The target is a GDYXXLXY domain-containing protein from Nitratireductor sp.

Target sequence, possibly one domain of the protein: MKIKWILGGALLAVLLQSAALGKIIWDRHSLLENGREVVLQSAMVDPRDLFRGHYVTLNLSVGAMAEGTFTIDGELKTGEDIFVSLKPGEDGFWIADTLHAAMPENPSAPVLRGRLISERAVTGENGPRYVIRFPFDRYFADKTRARDLEKVRNDRKLGVIISVGENGEGAVKGISVDGDLVYVERVF

Starting minibinder: SDDEEEIDRIVDYILILLAQNDEESREIVKDRLKGMPKSARELIKELFKKDPEFFKTILEILEEID

In silico complex, binder last:
């Protein structure tokens, strides 16, 4: 019966797709619940950017760093994954300690996986700046969250609370302003 | 010095936006460049000459601004 095979194939495809989505949701839930929490400083969100779509592109301090504030471990290559070991900094923000070419073994500190976008000279002919994209740079926010970010004054410090997993994955847990929690992501 | 740091931060964010590789991020870059003086746009253009992956896109955006 050709109809039985077609319906069976369609049902199987739906089940596999549903399982894949379920795994994605569960993996995110596990990361948010079990990860190590850090707070990364972000530049203020430009209000002009908030109404263009369903996301905010974060400008994290660890996403663009001049040489000299961290150690380099291995050969960093543009277009490849790199791994950023973090340490506590000022005002409750975490900062880069070491940029690794490969995931360190048995890390004692939280480590975030990113992609090295650029290793470029600055305007002043100094050492390189490292520009790093993180998967959580693009934070999908509903209109309420976007409006909360819009209200942040330029002279205040925007914090992004990240849950860091053992393999260097990060998920946004919440947002703080001058250390005051403004939003917490709820997962089930 | 302050001006140089500001330009560097702008270039960093443009790189992050272009790395998203979508039209919405590209329009944000265009609006940021449009809001700059011509001298600042020329400086940013020169800075991107050494990054061929993004240089073509920057040139296209700048031509759209006139």
């Amino acid at each position: 019966m050709k109809i039985k095979w077609i319906l069976g194939g369609a049902l199987l495809a739906v089940l596999l797709q549903s399982a894949a989505l379920g795994k994605i949701i569960w993996d995110r839930h596990s990361l948010l619940e079990n990860g190590r929490e850090v707070v990364l400083q972000s530049a203020m969100v430009d209000p002009r950017d908030l109404f263009r779509g369903h996301y905010v592109t974060l400008n994290l301090s660890v996403g663009a760093m001049a040489e000299g504030t961290f150690t380099i471990d291995g050969e960093l290559k543009t277009g490849e994954d790199i791994f950023v070991s973090l340490k506590p900094g000022e005002d409750g923000f975490w900062i880069a300690d070491t940029l690794h070419a490969a995931m360190p073994e048995n890390p004692s500190a939280p480590v975030l996986r990113g992609r090295l976008i650029s290793e470029r000279a600055v305007t002043g002919e100094n050492g390189p700046r490292y520009v790093i994209r993180f998967p959580f740079d693009r934070y999908f926010a509903d209109k309420t969250r976007a409006r909360d970010l819009e209200k942040v004054r330029n002279d205040r410090k925007l914090g992004v609370i990240i849950s860091v997993g053992e393999n260097g994955e990060g998920a946004v847990k919440g947002i703080s302003v001058d250390g005051d929690l403004v939003y917490v992501e709820r997962v089930f | 010095s302050d001006d140089e740091e500001e330009i560097d931060r702008i270039v960093d964010y443009i790189l992050i936006l272009l790395a998203q590789n979508d039209e919405e991020s590209r329009e944000i870059v265009k609006d940021r460049l449009k809001g700059m003086p011509k001298s600042a746009r020329e400086l940013i253009k020169e800075l991107f000459k050494k990054d061929p992956e993004f240089f073509k896109t920057i040139l296209e955006i700048l031509e759209e601004i006139d």

All the structures here are computed, and every effect on binding is a prediction based on them rather than a measurement.

## Design 1: positions 19 and 31

We begin with A19E+D31W, which ranks worse than the parent sequence, our name for the best design so far. In the parent, A19 on the binder's first helix rests against target I117, while D31 on the second helix forms a salt bridge with target R52. Tryptophan cannot supply that charge, and glutamate may crowd I117. These are only guesses, because the mutant cannot be placed reliably on the target.

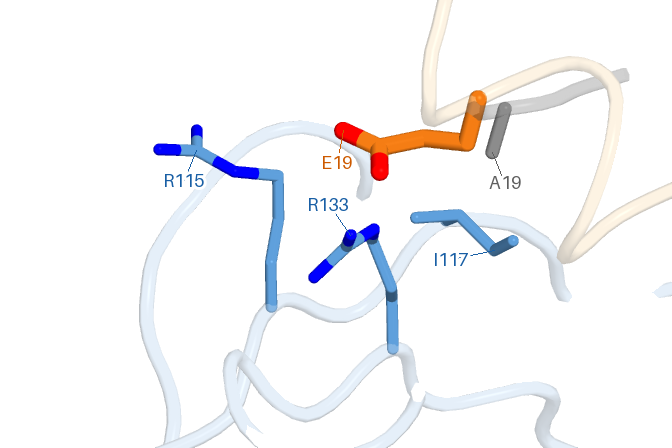
A19E near target R115, I117 and R133, with the old side chain in gray, the new one in orange and target residues in blue. In every panel, a dashed line is a polar contact in that particular model; the discussion ignores those that don't recur across predictions.

## Design 2: positions 12 and 17

D12N+L17D, both on the first helix, is predicted to weaken binding. D12 pairs with target R120 and R129 and lies against A64 and V131, whereas neutral asparagine keeps just a hydrogen bond to R120. At position 17, leucine's packing against target T57 becomes a hydrogen bond. Those bonds probably repay too little of the lost charge pairing and nonpolar contact.

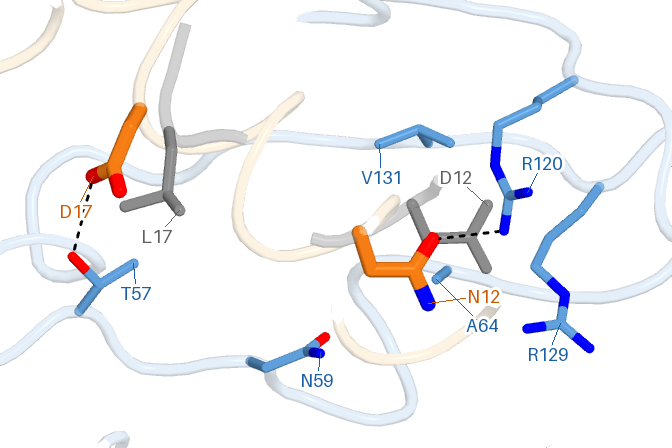
D12N+L17D among target T57, N59, A64, R120, R129 and V131.

## Design 3: positions 4 and 28

With E4Y+I28L, the ranking stays about the same. Tyrosine, early in the first helix, still touches target T123 and adds a backbone hydrogen bond to it. On the second helix, leucine covers target D49 and R52 much as isoleucine does. Both sites seem tolerant of these changes, and we keep the parent.

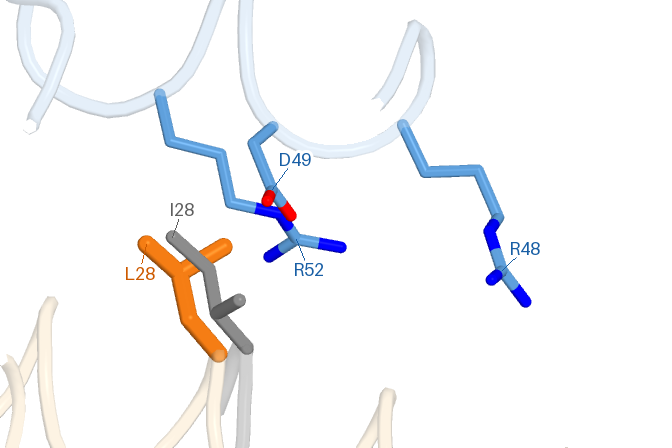
I28L beside target R48, D49 and R52.

## Design 4: positions 8 and 19

D8Y+A19F ranks far worse. In the parent, D8 on the first helix makes a salt bridge with target R120, hydrogen bonds to R120 and T123, and touches V122 and R129. Tyrosine removes the charge and adds bulk, while phenylalanine brings a ring to alanine's spot against target I117. Either could disrupt the fit, but the model offers no trustworthy arrangement to inspect.

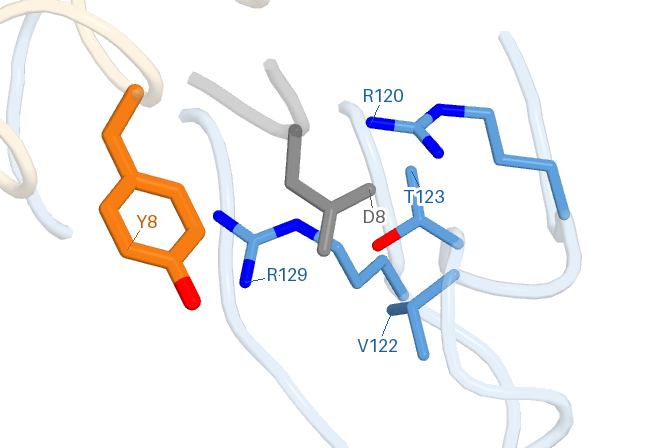
D8Y, overlaid on the parent's pose, with target R120, V122, T123 and R129.

## Design 5: positions 13 and 16

Y13R+I16M, in the middle of the first helix, leaves predicted binding essentially unchanged. Y13 lies against target T57 and N59 and hydrogen bonds to the T57 backbone. Arginine preserves that bond, adds one to the L58 backbone and pairs with target D49. Meanwhile, methionine trades isoleucine's contact with target V131 for G63, and binder I28 and D31 lose their hold on target R52. Gains and losses apparently cancel, so the parent stands.

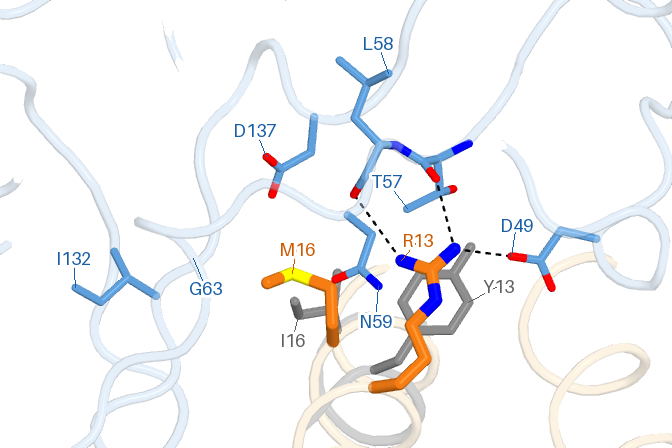
Y13R+I16M with target D49, T57, L58, N59, G63, I132 and D137.

## Design 6: position 19

A19S ranks better and becomes the parent sequence. Serine keeps alanine's contact with target I117, and the residue now makes a backbone hydrogen bond to target R133. Elsewhere, binder D51 gains a hydrogen bond to target S118, while binder S25 loses its bond to R138. Since this mutation comes alone, it earns the credit. A small polar residue plausibly suits a spot between a hydrophobic side chain and an arginine.

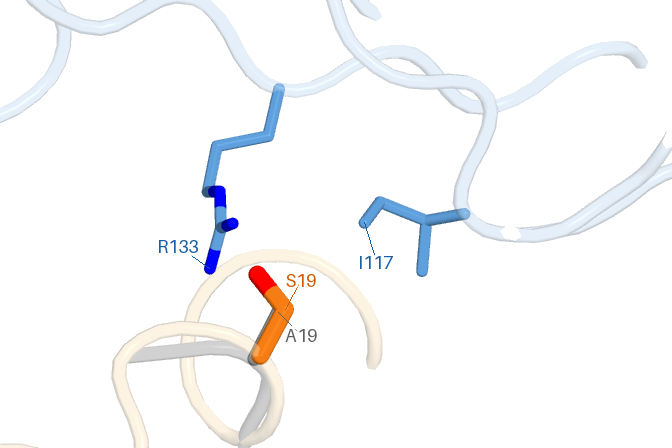
A19S next to target I117 and R133.

## Design 7: positions 20 and 28

Q20Y+I28Q is predicted to strengthen binding, and we carry both mutations forward. At the end of the first helix, Q20 touches target R138, whereas tyrosine lies against both R133 and R138. Aromatic rings often pair well with arginine. Q28 only grazes target D49 and R52, where isoleucine sits closely. Binder S19 also gains another hydrogen bond to R133, and S25 recovers its bond to R138. The ring is an attractive explanation, but neither mutation is tested alone.

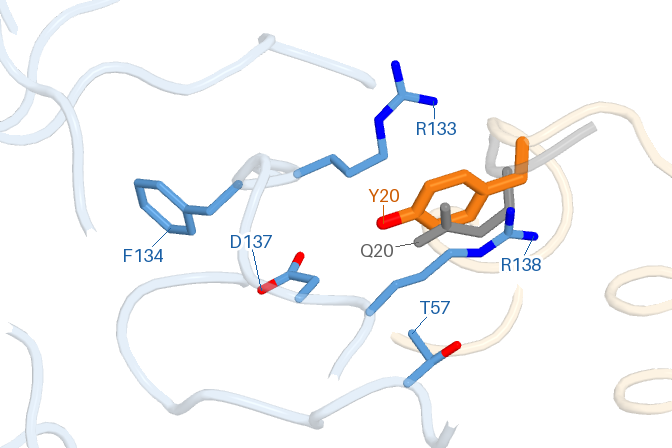
Q20Y among target T57, R133, F134, D137 and R138.

## Design 8: positions 19 and 32

For S19N+R32T, predicted binding is far weaker. Asparagine still touches target I117 and hydrogen bonds to R133, but serine's backbone bond is gone. On the second helix, R32 forms salt bridges with target D46 and D49, while short, neutral threonine makes no lasting contact. Leaving that acidic patch unpaired is a likely cost, possibly compounded by the larger residue at 19.

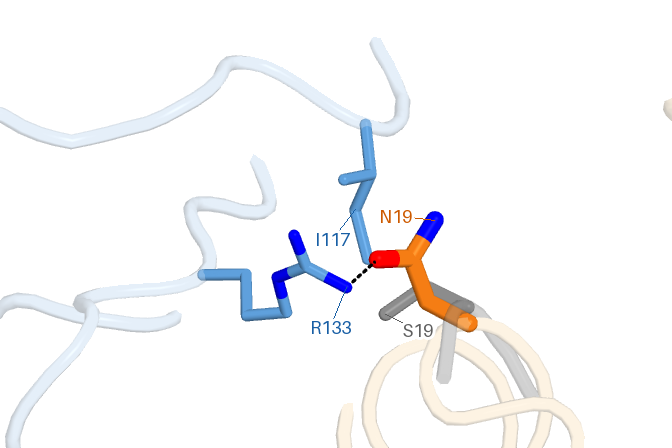
S19N beside target I117 and R133.

## Design 9: positions 13 and 24

Y13F+E24M comes out far worse in the ranking. Phenylalanine lacks the hydroxyl with which Y13 can bond to the target's T57 backbone. On the second helix, E24 rests against target R52 and Y55 and hydrogen bonds to Y55, a role methionine fills poorly. Losing these polar groups may matter, although the predicted complex is too uncertain to tell us which.

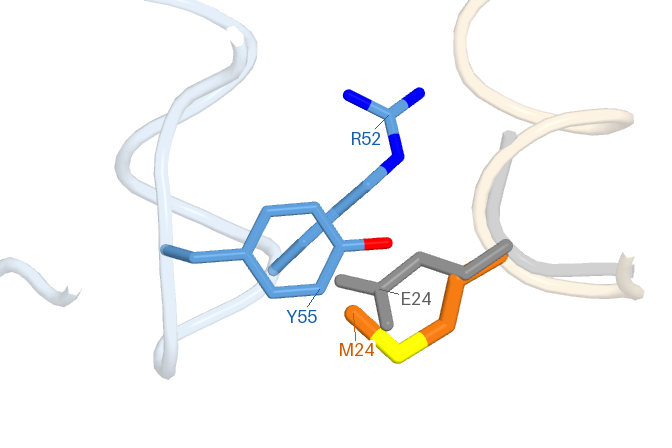
E24M, superimposed on the parent's pose, with target R52 and Y55.

## Design 10: positions 13 and 32

Next, Y13H+R32L ranks worse. Histidine stays against target T57 and N59 but loses the bond to the T57 backbone, perhaps because it is shorter than tyrosine. Leucine, like threonine earlier, gives up the salt bridges to target D46 and D49 and finds no stable partner. This again suggests a role for R32, though we cannot separate the two losses.

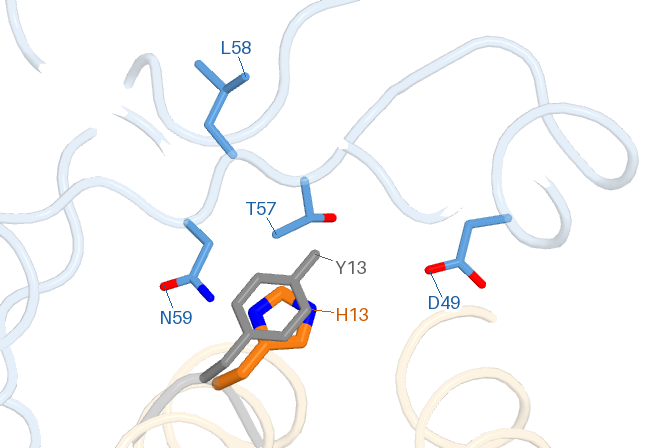
Y13H with target D49, T57, L58 and N59.

## Design 11: position 24

E24F ranks about level with the parent, which we retain. Phenylalanine keeps the packing against target R52 and Y55 but drops the hydrogen bond to Y55, while binder Q28 picks one up with target D49. So the bond from E24 looks dispensable, at least when a ring takes its place. That shifts some suspicion in design 9 toward Y13F, without proving it.

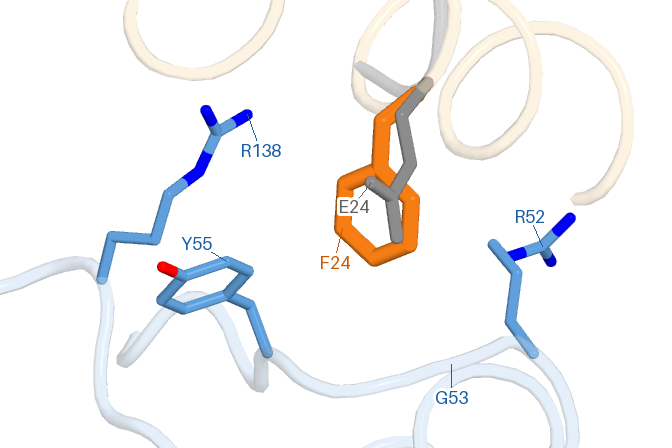
E24F near target R52, G53, Y55 and R138.

## Design 12: positions 20 and 25

The model predicts weaker binding for Y20E+S25G. Glutamate still touches target R133 and R138 and even forms a salt bridge with R133, but binder S19 loses its backbone bond to that arginine. Glycine removes the hydrogen bond from S25 to target R138 and may also loosen the second helix. The new charge pair seems insufficient to offset these changes and the missing ring.

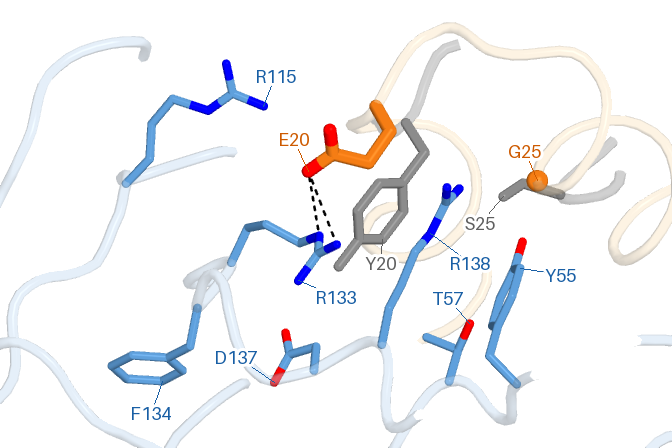
Y20E+S25G with target Y55, T57, R115, R133, F134, D137 and R138.

## Design 13: positions 8 and 19

D8I+S19Q ranks far below the parent. Isoleucine keeps contact with target V122 and R129 but loses both the salt bridge and the backbone bond to R120, although binder D51 now pairs with that arginine. Glutamine touches target I117 and R133 without serine's hydrogen bonds. Binder E5 also lets go of target R129. The first helix keeps much of its packing but sheds polar anchors, which probably explains the drop.

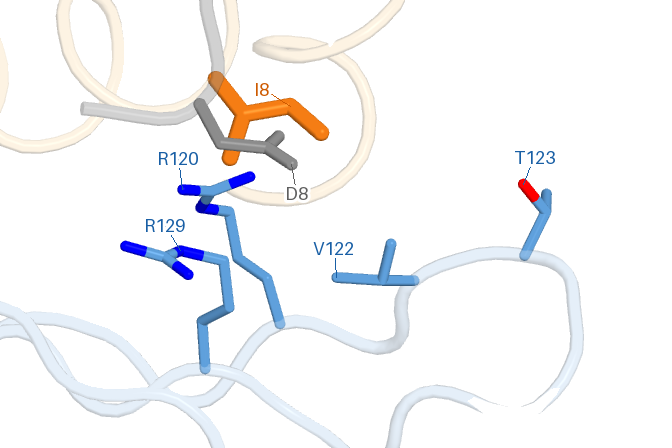
D8I among target R120, V122, T123 and R129.

## Design 14: positions 13 and 25

Y13I+S25I is expected to weaken binding. Isoleucine's side chain can replace neither the bond from Y13 to the target's T57 backbone nor that from S25 to target R138. The binder is modelled in a different pose, with position 13 against target L21 and I25, and position 25 against target I24 and R28. Swapping polar groups for hydrophobic ones may make the original site less distinctive.

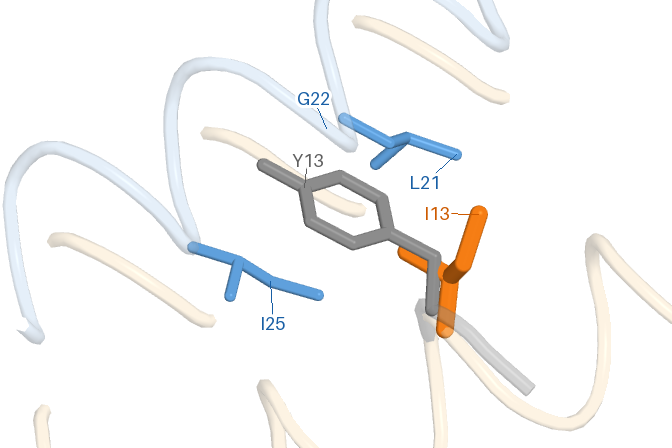
Y13I, with the old binder laid onto the new pose, near target L21, G22 and I25.

## Design 15: positions 11 and 27

With V11E+E27Q, the ranking is far worse. On the first helix, V11 rests against target R120, and glutamate adds salt bridges to R120 and R129. But look at its neighbours: binder D8 loses its bonds to R120 and turns to R129, which binder E5 releases. The extra acid may simply compete within an existing network. E27 on the second helix only brushes target R52, and glutamine has no steady contact, so its role is unclear.

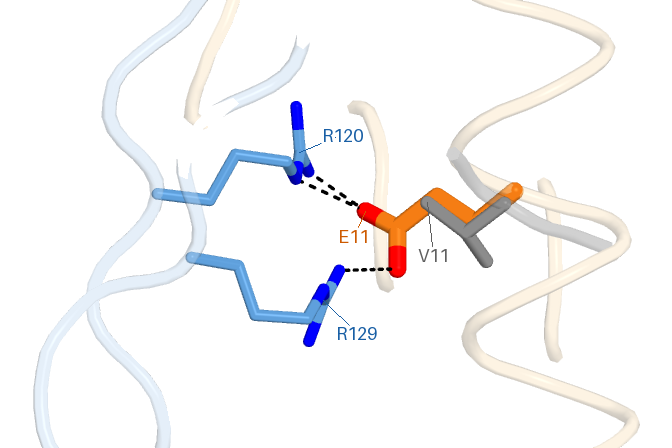
V11E beside target R120 and R129.

## Design 16: positions 16 and 24

I16Y+E24D ranks worse than the parent. Tyrosine leaves isoleucine's partner, target V131, to touch T57 and R133 and hydrogen bond to D137. Around it, binder Y13 and L17 lose their bond and packing, respectively, with target T57, and binder L15 leaves V131. The bulky ring may be displacing the helix. Aspartate at 24 keeps the bond to target Y55 but, being shorter, loses the packing against R52 and Y55.

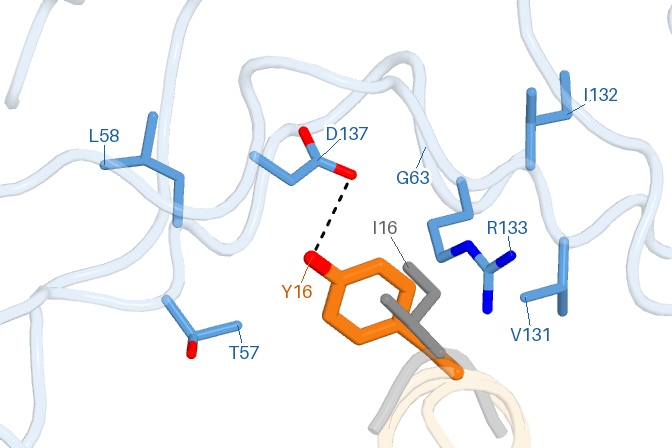
I16Y with target T57, L58, G63, V131, I132, R133 and D137.

## Design 17: positions 8 and 47

D8N+L47E is predicted to strengthen binding, and both mutations are kept. Asparagine gives up the salt bridge to target R120 and the contact with V122, but retains the backbone bond to R120 and the packing against R129. On the third helix, L47 hardly reaches target T123, whereas glutamate pairs with R120. The charge partner thus moves to another helix, plausibly engaging more of the binder, though the credit belongs to the pair.

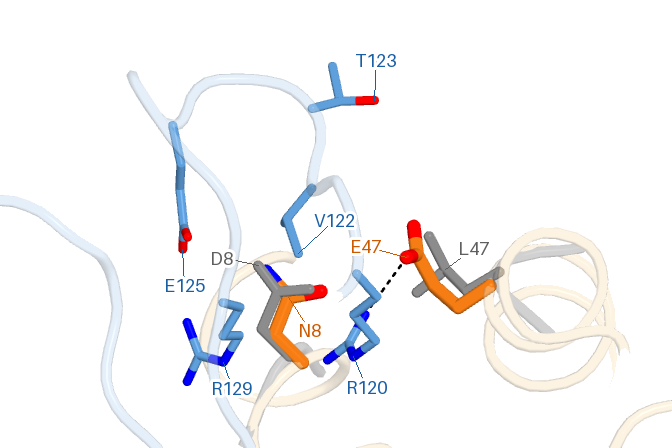
D8N+L47E among target R120, V122, T123, E125 and R129.

## What the predictions favor

The best design overall carries D8N+A19S+Q20Y+I28Q+L47E. It ranks far better than the starting sequence, and its interface is confidently predicted.

Final sequence: SDDEEEINRIVDYILILLSYNDEESREQVKDRLKGMPKSARELIKEEFKKDPEFFKTILEILEEID

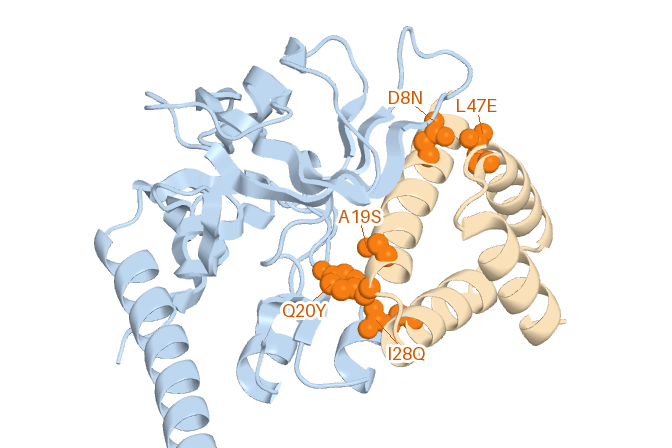
The final complex, with the target in pale blue, the binder in pale orange and side chains that differ from the start as orange spheres.

The binder's first helix carries most of this interface. The predictions favor acids facing target R120 and R129, supplied by binder D12, E47 and E5, with a small polar residue at 8 that preserves the backbone bond to R120. Binder V11, L15, I16 and L17 provide nonpolar packing against target R120, V131 and T57. Position 13 seems to need a long hydrogen-bond donor, tyrosine or arginine, for the T57 backbone. Serine is favored at 19, beside target I117 and R133, and tyrosine at 20 appears to suit R133 and R138.

On the second helix, the predictions favor keeping S25 for target R138, D31 for target R52 and R32 for the acidic patch around target D46. Position 24 accepts glutamate or phenylalanine against target Y55, and position 28 looks fairly tolerant.

They argue against larger residues at 19, hydrophobic or aromatic ones at 8, tyrosine at 16, an extra acid at 11 and removing the charge at 12 or 32. Those warnings all come from paired mutations, so each is provisional. Throughout, a new salt bridge or hydrogen bond is best judged alongside the contacts it displaces.